The target was the PepSY domain-containing protein from Hyphomicrobiales.

Target sequence: MNDIMSFSAAEMLAKIWSIQQALEDAGIDHSPTIYRDDAISIVANPPGEKWEIDVCEDGSVDFEVFKSTSMQGEAELHAAIATVKTENEA

Starting binder sequence: NLAGLPVEEARRVLLEEGKRAAREAAAEAPPSEIDWEEVAYRAGQVIERLFKEIVSEIKDPEELRRHKRAAWEVFIEAYDYLKAYKKALQ

Folding the sequences together gives this model.
């Protein structure tokens, strides 16, 4: 149970460099952030989408695309929260 | 002796030594011939080696997790450093 042996900092930093350089070459706004204890996330915002690119501590890369919807206001936000709360309580 | 450094000192050591490794790696070639992915990889190798030494005697899982998080944050700062360094040489 020693997680130290799976920490591949060299592979991670090289991948983070390579991915972010490719995004920059494509003109895609992006920024790194940390959501998880075992990955660094690069969040990219091409037009109409959000990309989440997780560079995991074992060097693997997970990629997810979120598609944009129309802009909504505060009332719609609260309605959405209420819907999820109701679903979670079912 | 790096073993057992408090997390904030560990962060500083990892970042400064990572930056030093990057400068040494980049200095091995003329600016137009630098393989920046390899520079990032070599900086990551130094960070990994030092991290393992720093946490080698840490028994508390929460303290280990804090150090691991700090290493992830160092990667974000190292990327920013490498990007700025590459731009300055262009």
């Amino acid at each position: 149970m020693n997680d130290i042996m799976s920490f591949s900092a060299a592979e991670m930093l090289a991948k983070i460099w390579s991915i972010q350089q490719a995004l920059e070459d494509a003109g895609i706004d992006h920024s790194p952030t940390i959501y998880r204890d075992d990955a660094i996330s690069i969040v990219a915002n091409p037009p109409g989408e959000k990309w989440e690119i997780d560079v995991c501590e074992d060097g693997s890369v997970d990629f997810e695309v979120f598609k944009s919807t129309s802009m909504q206001g505060e009332a719609e936000l609260h309605a959405a929260i209420a819907t999820v709360k109701t679903e979670n309580e079912a | 002796n790096l073993a057992g450094l408090p997390v904030e000192e560990a962060r500083r050591v990892l970042l400064e030594e990572g930056k030093r490794a990057a400068r040494e790696a980049a200095a091995e070639a003329p600016p137009s011939e630098i393989d920046w992915e390899e520079v990032a990889y070599r900086a990551g190798q130094v960070i990994e080696r030092l991290f393992k030494e720093i946490v080698s005697e840490i028994k508390d899982p929460e303290e280990l997790r804090r150090h691991k998080r700090a290493a992830w944050e160092v990667f974000i700062e190292a990327y920013d450093y490498l990007k700025a360094y590459k731009k300055a040489l262009q």

Every structure and every effect on binding described here was computed rather than measured.

The first variant combined G44Y in the binder's helix 2 with E73K in helix 3, and it ranked worse than its parent, the starting design. G44 had just grazed target A9, A10 and L13, while E73 had lain at the edge of target I34. The variant could not be placed reliably on the target, so there were no new contacts to read. A glycine facing a target helix allows a very close approach, and a tyrosine ring may have had no room there, although the charge reversal at position 73 could also have contributed.

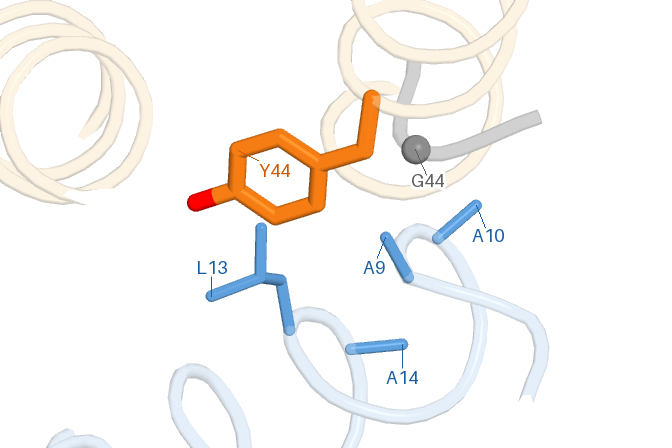
G44Y beside target A9, A10, L13 and A14, with the old side chain in gray, the new one in orange and target residues in blue. Each close-up shows one of several predicted models, with close polar atoms joined by dashes; the text counts only contacts that most of the models share.

With F75R, in helix 3, predicted affinity was far lower. In the parent, F75 had nestled among target F7, A9, M12 and I40, an entirely nonpolar group. The arginine variant gave no trustworthy model of the complex. The likely difficulty was the cost of taking a charged group out of water and burying it among side chains that could not balance its charge.

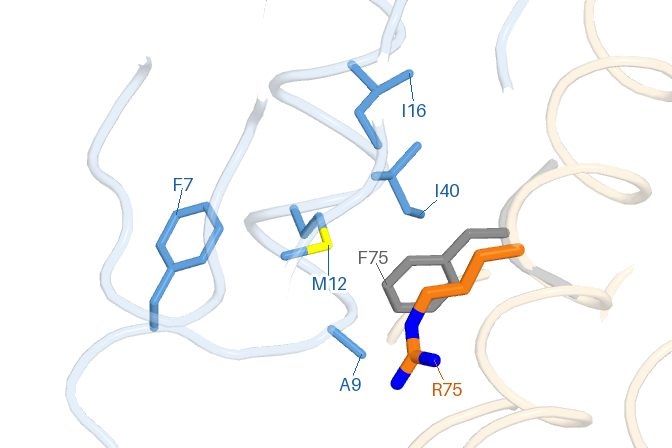
F75R with target F7, A9, M12, I16 and I40.

Pairing E37P in helix 2 with K83M in helix 3 was expected to hurt binding. E37 had rested against target A14, and K83 had formed a salt bridge with target E24; how the variant sat on the target was uncertain. Proline lacks the amide hydrogen used in helical hydrogen bonds and may have distorted the early part of helix 2, while methionine cannot form a salt bridge. Either could have accounted for the result.

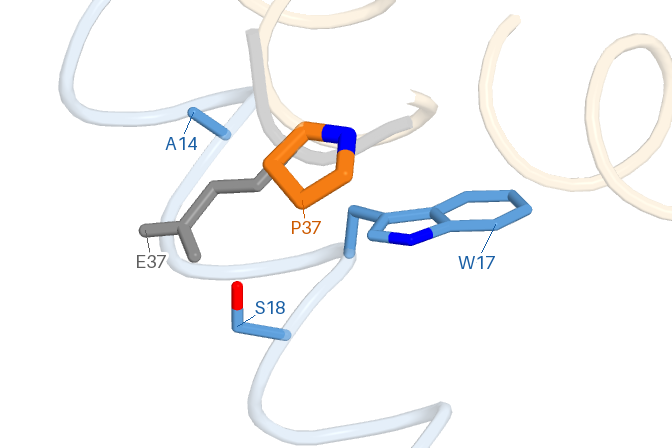
E37P near target A14, W17 and S18.

A40L and G44P, one turn apart on helix 2, together ranked worse than the parent. The small methyl group of binder A40 had fitted against target L13 and W17, next to the close approach made by G44. No dependable binding geometry emerged for the variant. Leucine could have crowded those target side chains, and a proline in mid-helix could have bent the helix away from them, but the two effects could not be separated.

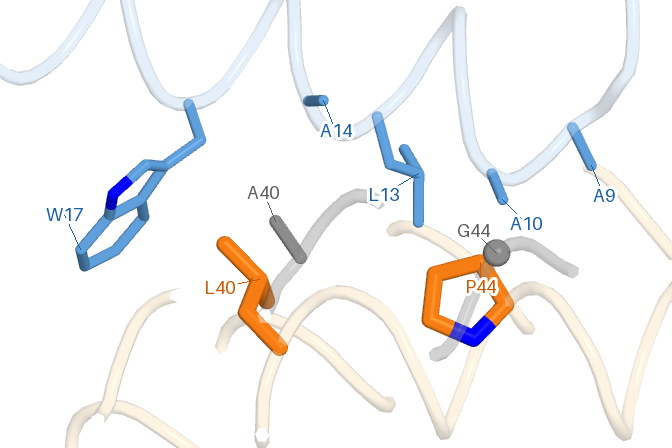
G44P and A40L facing target A9, A10, L13, A14 and W17.

The next variant carried R65N and W72L, both in helix 3, and its predicted affinity was far higher. R65 had made a salt bridge with target D37, whereas N65 held no persistent contact. W72 had spread across target F7, M12, I34, D38, I40 and E57 and hydrogen-bonded to the backbone of D37; L72 sat more compactly against target I34, D37 and I40. Elsewhere, binder E48 gained a hydrogen bond to the backbone of target A10, and binder I76 reached target I40.

The edited residues thus gave up apparently useful interactions while other parts of the binder gained some. One reading is that the bulky indole had propped the surfaces apart and leucine let them settle, although neither edit was tested alone. Both were carried forward, and this variant became the parent.

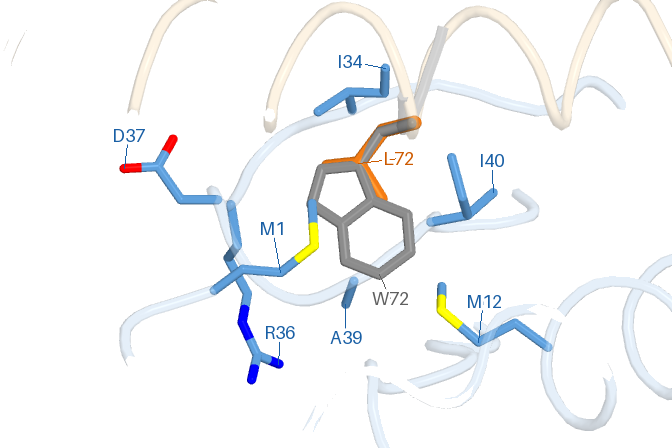
W72L among target M1, M12, I34, R36, D37, A39 and I40.

On that parent, the helix 2 edits Y41V and F51M were expected to hurt. Y41 had covered target A10, E11 and A14, but valine only brushed the two alanines. M51 kept the contact with target F7 that the phenylalanine had made. New contacts from binder E37 to target W17 and from binder L72 to target M12 evidently did not compensate. The lost coverage at position 41 was a plausible cause, though valine's poor fit to helices or the loss of an aromatic partner for target F7 may also have mattered.

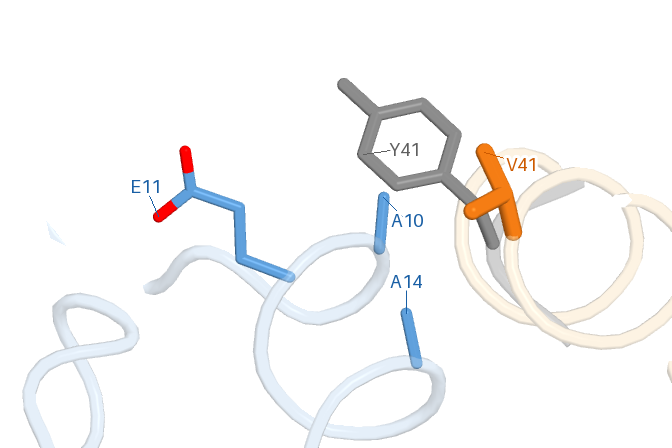
Y41V opposite target A10, E11 and A14.

Y41F combined with K83M lowered the predicted affinity. F41 lay across target A10, E11 and A14 just as the tyrosine had. M83 leaned on target Q21 and E24, but the salt bridge to E24 was gone. Since the contacts at position 41 were preserved, suspicion fell mainly on putting a neutral, greasy side chain beside a target carboxylate.

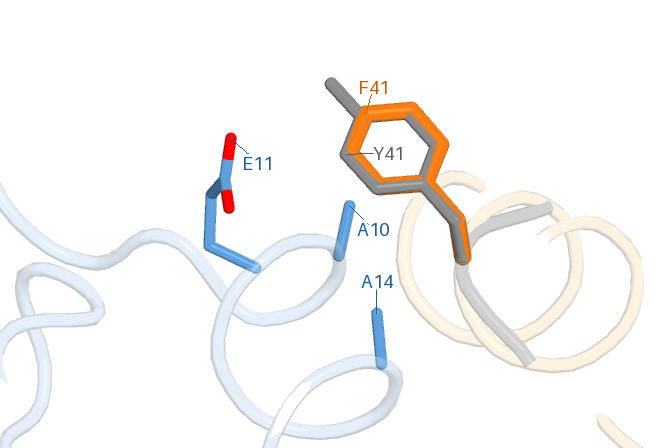
Y41F alongside target A10, E11 and A14.

A variant with G44I and K83Y ranked far worse. It replaced both the glycine lying close to target A9, A10 and L13 and the lysine paired with target E24, and the resulting complex was too uncertain to interpret. A branched side chain may have wedged the helices apart while the tyrosine removed a favorable charge. Tyrosine, proline and isoleucine at position 44 had now all appeared in poorer variants, suggesting a preference for glycine, though each had come with a second edit.

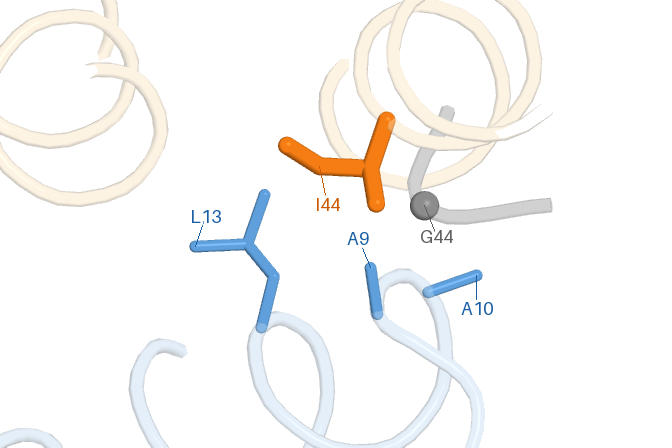
G44I facing target A9, A10 and L13.

L72I on its own left the predicted affinity about the same. Leucine had touched target I34, D37 and I40, and isoleucine touched target F7, M12, I34, D38 and I40. Binder R69 gained a salt bridge with target D37 and binder A71 met target F7, while binder F75 lost its contact with target I40. The site seemed to accept either medium-sized aliphatic residue, with the neighbors adjusting for no net benefit. The parent kept L72.

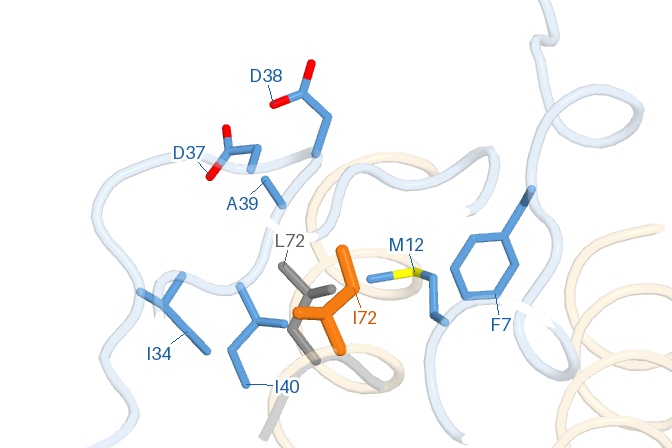
L72I surrounded by target F7, M12, I34, D37, D38, A39 and I40.

The single edit F75L was expected to help. In the parent, F75 had contacted target F7, A9, M12, L13, I16 and I40. Leucine retained A9, M12, L13 and I40 while letting go of F7 and I16, and the neighboring binder L72 picked up target M12. A smaller side chain that was still hydrophobic probably suited the shape of this pocket and let the adjacent turn of helix 3 fit more closely. L75 joined N65 and L72 in the new parent.

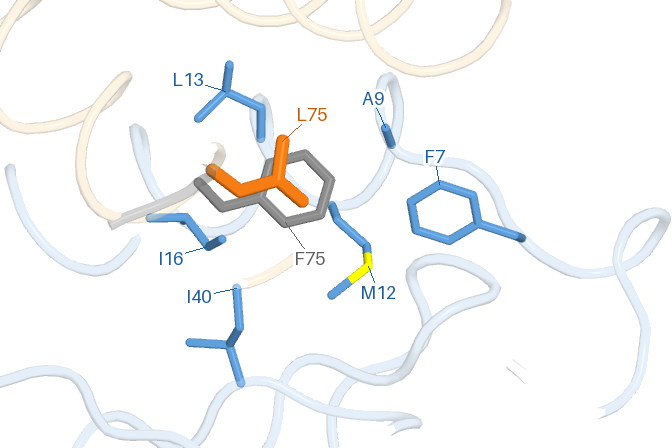
F75L among target F7, A9, M12, L13, I16 and I40.

At the same position, L75K gave a lower predicted affinity. The lysine stayed against target I40 and hydrogen-bonded to the backbone of target A9, but lacked leucine's packing with A9, M12 and L13. Contacts along the binder's helix 2 shifted too: Y41 and Q45 lost target A10 as E48 came to rest against it, and A40 took over from E37 at target A14. A hydrogen bond was apparently poor payment for burying a charge, in keeping with the earlier arginine result. L75 stayed.

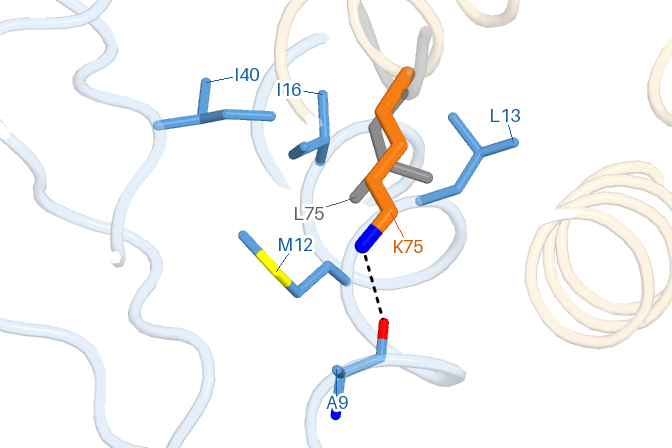
L75K with target A9, M12, L13, I16 and I40.

Introducing Q45W in helix 2 and R69W in helix 3 made no appreciable difference to the ranking. Q45 had rested on target A10, which W45 only skimmed. R69 had contacted target I34, and W69 extended along I34, Y35, R36 and D37; binder K52 also gained a contact with target M5. The wider footprint brought no predicted advantage, either because these contacts were worth little or because gains and losses cancelled, and neither edit was kept.

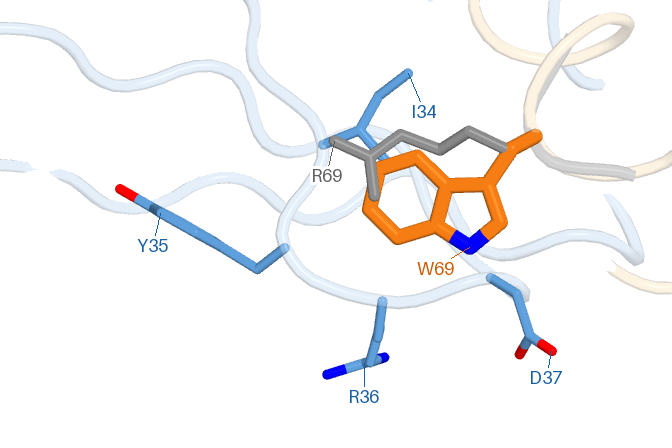
R69W beside target I34, Y35, R36 and D37.

A40I, in the binder's helix 2, ranked worse. The isoleucine met target L13 and W17, the same residues as the alanine, but its neighbors were disturbed. Binder E37 lost target A14, and binder Y41 lost its packing against target E11 and A14, forming a hydrogen bond to E11 instead. The extra bulk probably lifted this stretch of helix off the target. That would also fit the earlier variant containing A40L, and here no second edit clouded the comparison.

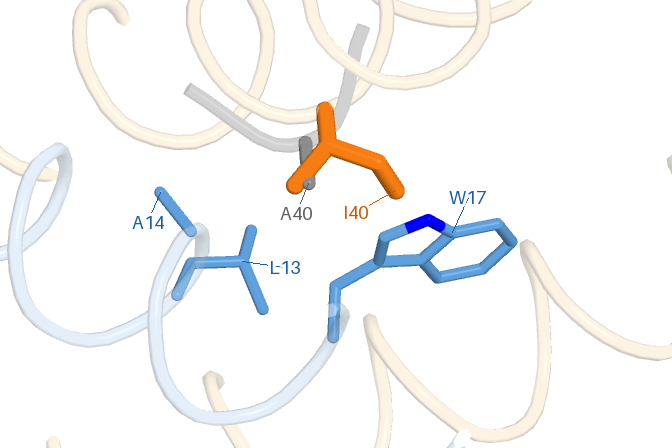
Binder edit A40I against target L13, A14 and W17.

Predicted affinity was essentially unchanged by Q45M together with E73F. Methionine lay against target A10 as glutamine had, and F73 made fuller contact with target I34, which the glutamate had scarcely reached. Binder R69, L72 and I76 already gathered around that isoleucine, so there may have been little left to gain by covering it further. The parent was retained.

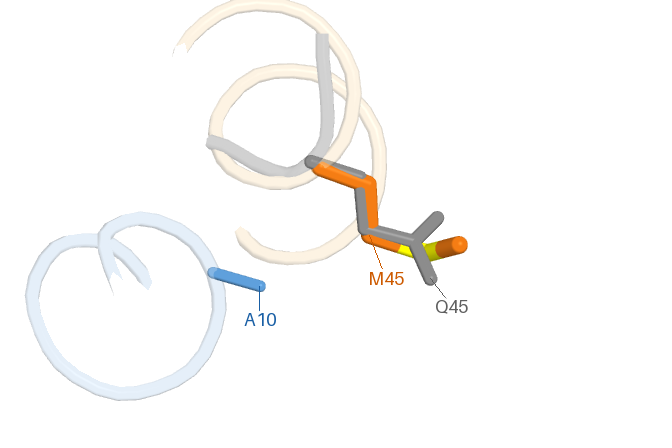
Q45M next to target A10.

Y81F, in helix 3, was expected neither to help nor to hurt. Neither the tyrosine nor the phenylalanine maintained contact with the target, so removing the hydroxyl had no evident way to affect the interface. The edit was not carried forward.

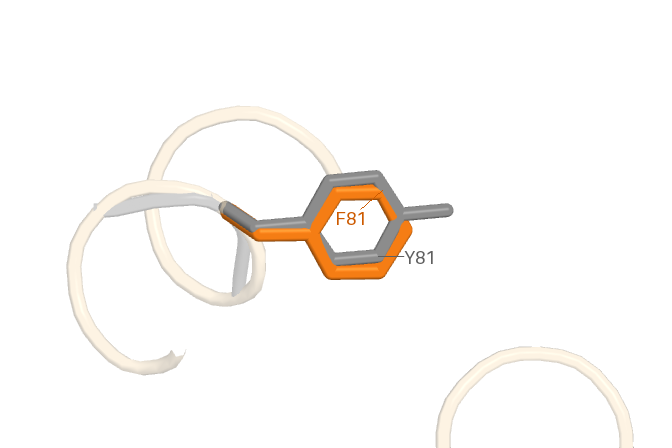
Y81F on the binder, with no target residue near enough to be drawn.

The K83R variant ranked about level with the parent. Arginine formed a salt bridge with target E24, as lysine had. Set beside the poorer variants containing methionine or tyrosine here, this suggested that a positive charge mattered more than which side chain supplied it. K83 remained in the parent.

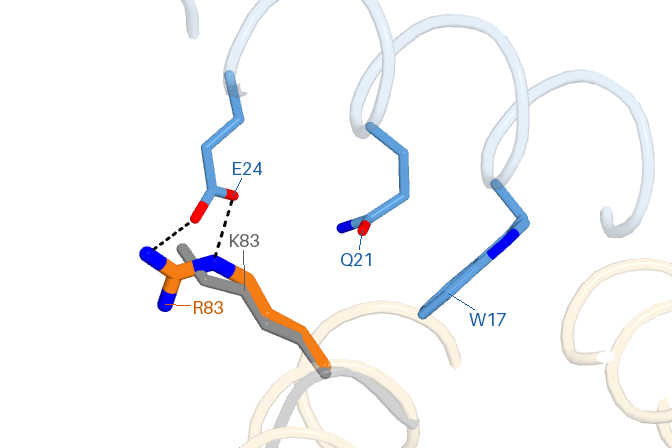
K83R near target W17, Q21 and E24.

Shortening an acidic side chain in helix 2, E48D, had little effect on predicted affinity. Like glutamate, aspartate lay against target S8 and A9 and hydrogen-bonded to the backbone of A9 and A10. Those alanines begin a target helix, where exposed amide groups make good partners for a carboxylate, and either side chain seemed long enough to reach them. Binder Q45 lost its contact with target A10 at no evident cost. The parent kept E48.

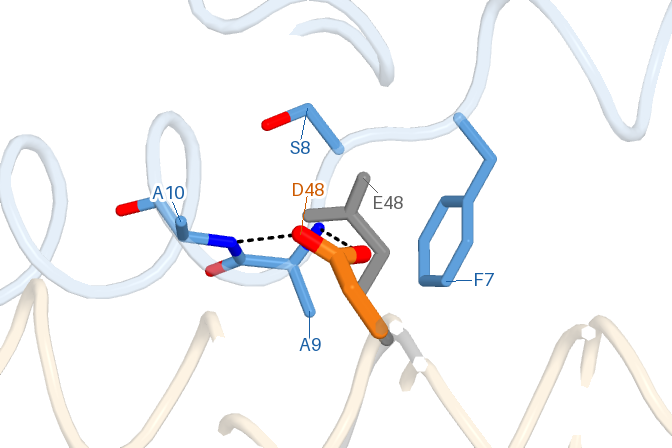
E48D with target F7, S8, A9 and A10.

Y41F, this time alone, ranked about the same as the parent and was not adopted. Phenylalanine covered target A10, E11 and A14 as tyrosine had, so the ring appeared sufficient without the hydroxyl. This also pointed to K83M as the harmful half of the earlier pair with Y41F, with the caveat that the parent had since acquired L75.

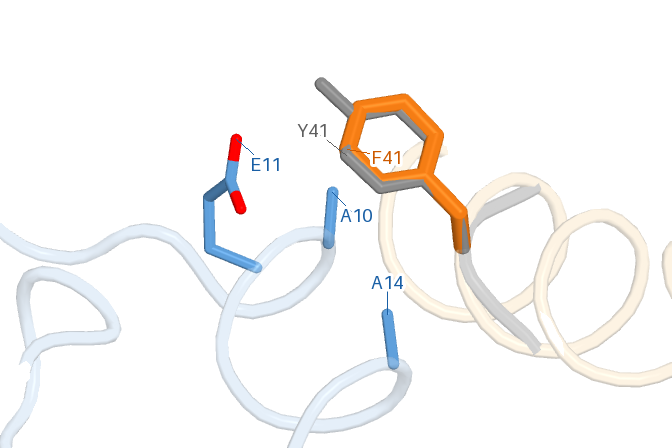
Y41F facing target A10, E11 and A14.

The best design overall carried R65N, W72L and F75L, and it ranked far better than the start. Its interface was modelled with confidence, with helices 2 and 3 lying against the target and N65, in this model, touching target D37.

Final binder sequence: NLAGLPVEEARRVLLEEGKRAAREAAAEAPPSEIDWEEVAYRAGQVIERLFKEIVSEIKDPEELNRHKRAALEVLIEAYDYLKAYKKALQ

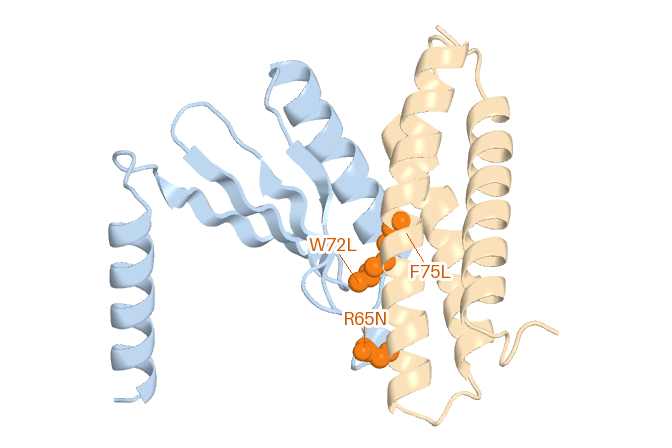
The whole final complex, with the target in pale blue, the binder in pale orange and the side chains changed by R65N, W72L and F75L as orange spheres.

Taken together, the predictions favored medium-sized aliphatic side chains on helix 3 where it met the nonpolar patch formed by target A9, M12, L13, I34 and I40. Leucine was preferred to phenylalanine at binder position 75, and leucine or isoleucine served at 72, where the move away from tryptophan was tested only together with R65N. On helix 2, they favored small residues facing the target helix, alanine at 40 and probably glycine at 44, with an aromatic ring at 41. The polar preferences appeared to be an acidic residue at binder position 48, for the backbone of target A9 and A10, and lysine or arginine at 83, for target E24. Binder W36, Y79, L82 and K86 enclosed target W17, with Y79 and K86 also hydrogen-bonding to target Q21, but these positions were never varied.

The predictions argued against a positive charge at binder position 75 and extra bulk at 40. Less directly, because the evidence came from paired edits, they disfavored bulk at 44, prolines in helix 2, and the loss of the ring at 41 or the charge at 83. Added hydrophobic surface at 45, 69 and 73 brought no expected gain. What the models seemed to reward on this target was a close fit of both helices, even when that meant a smaller side chain touching less of the surface.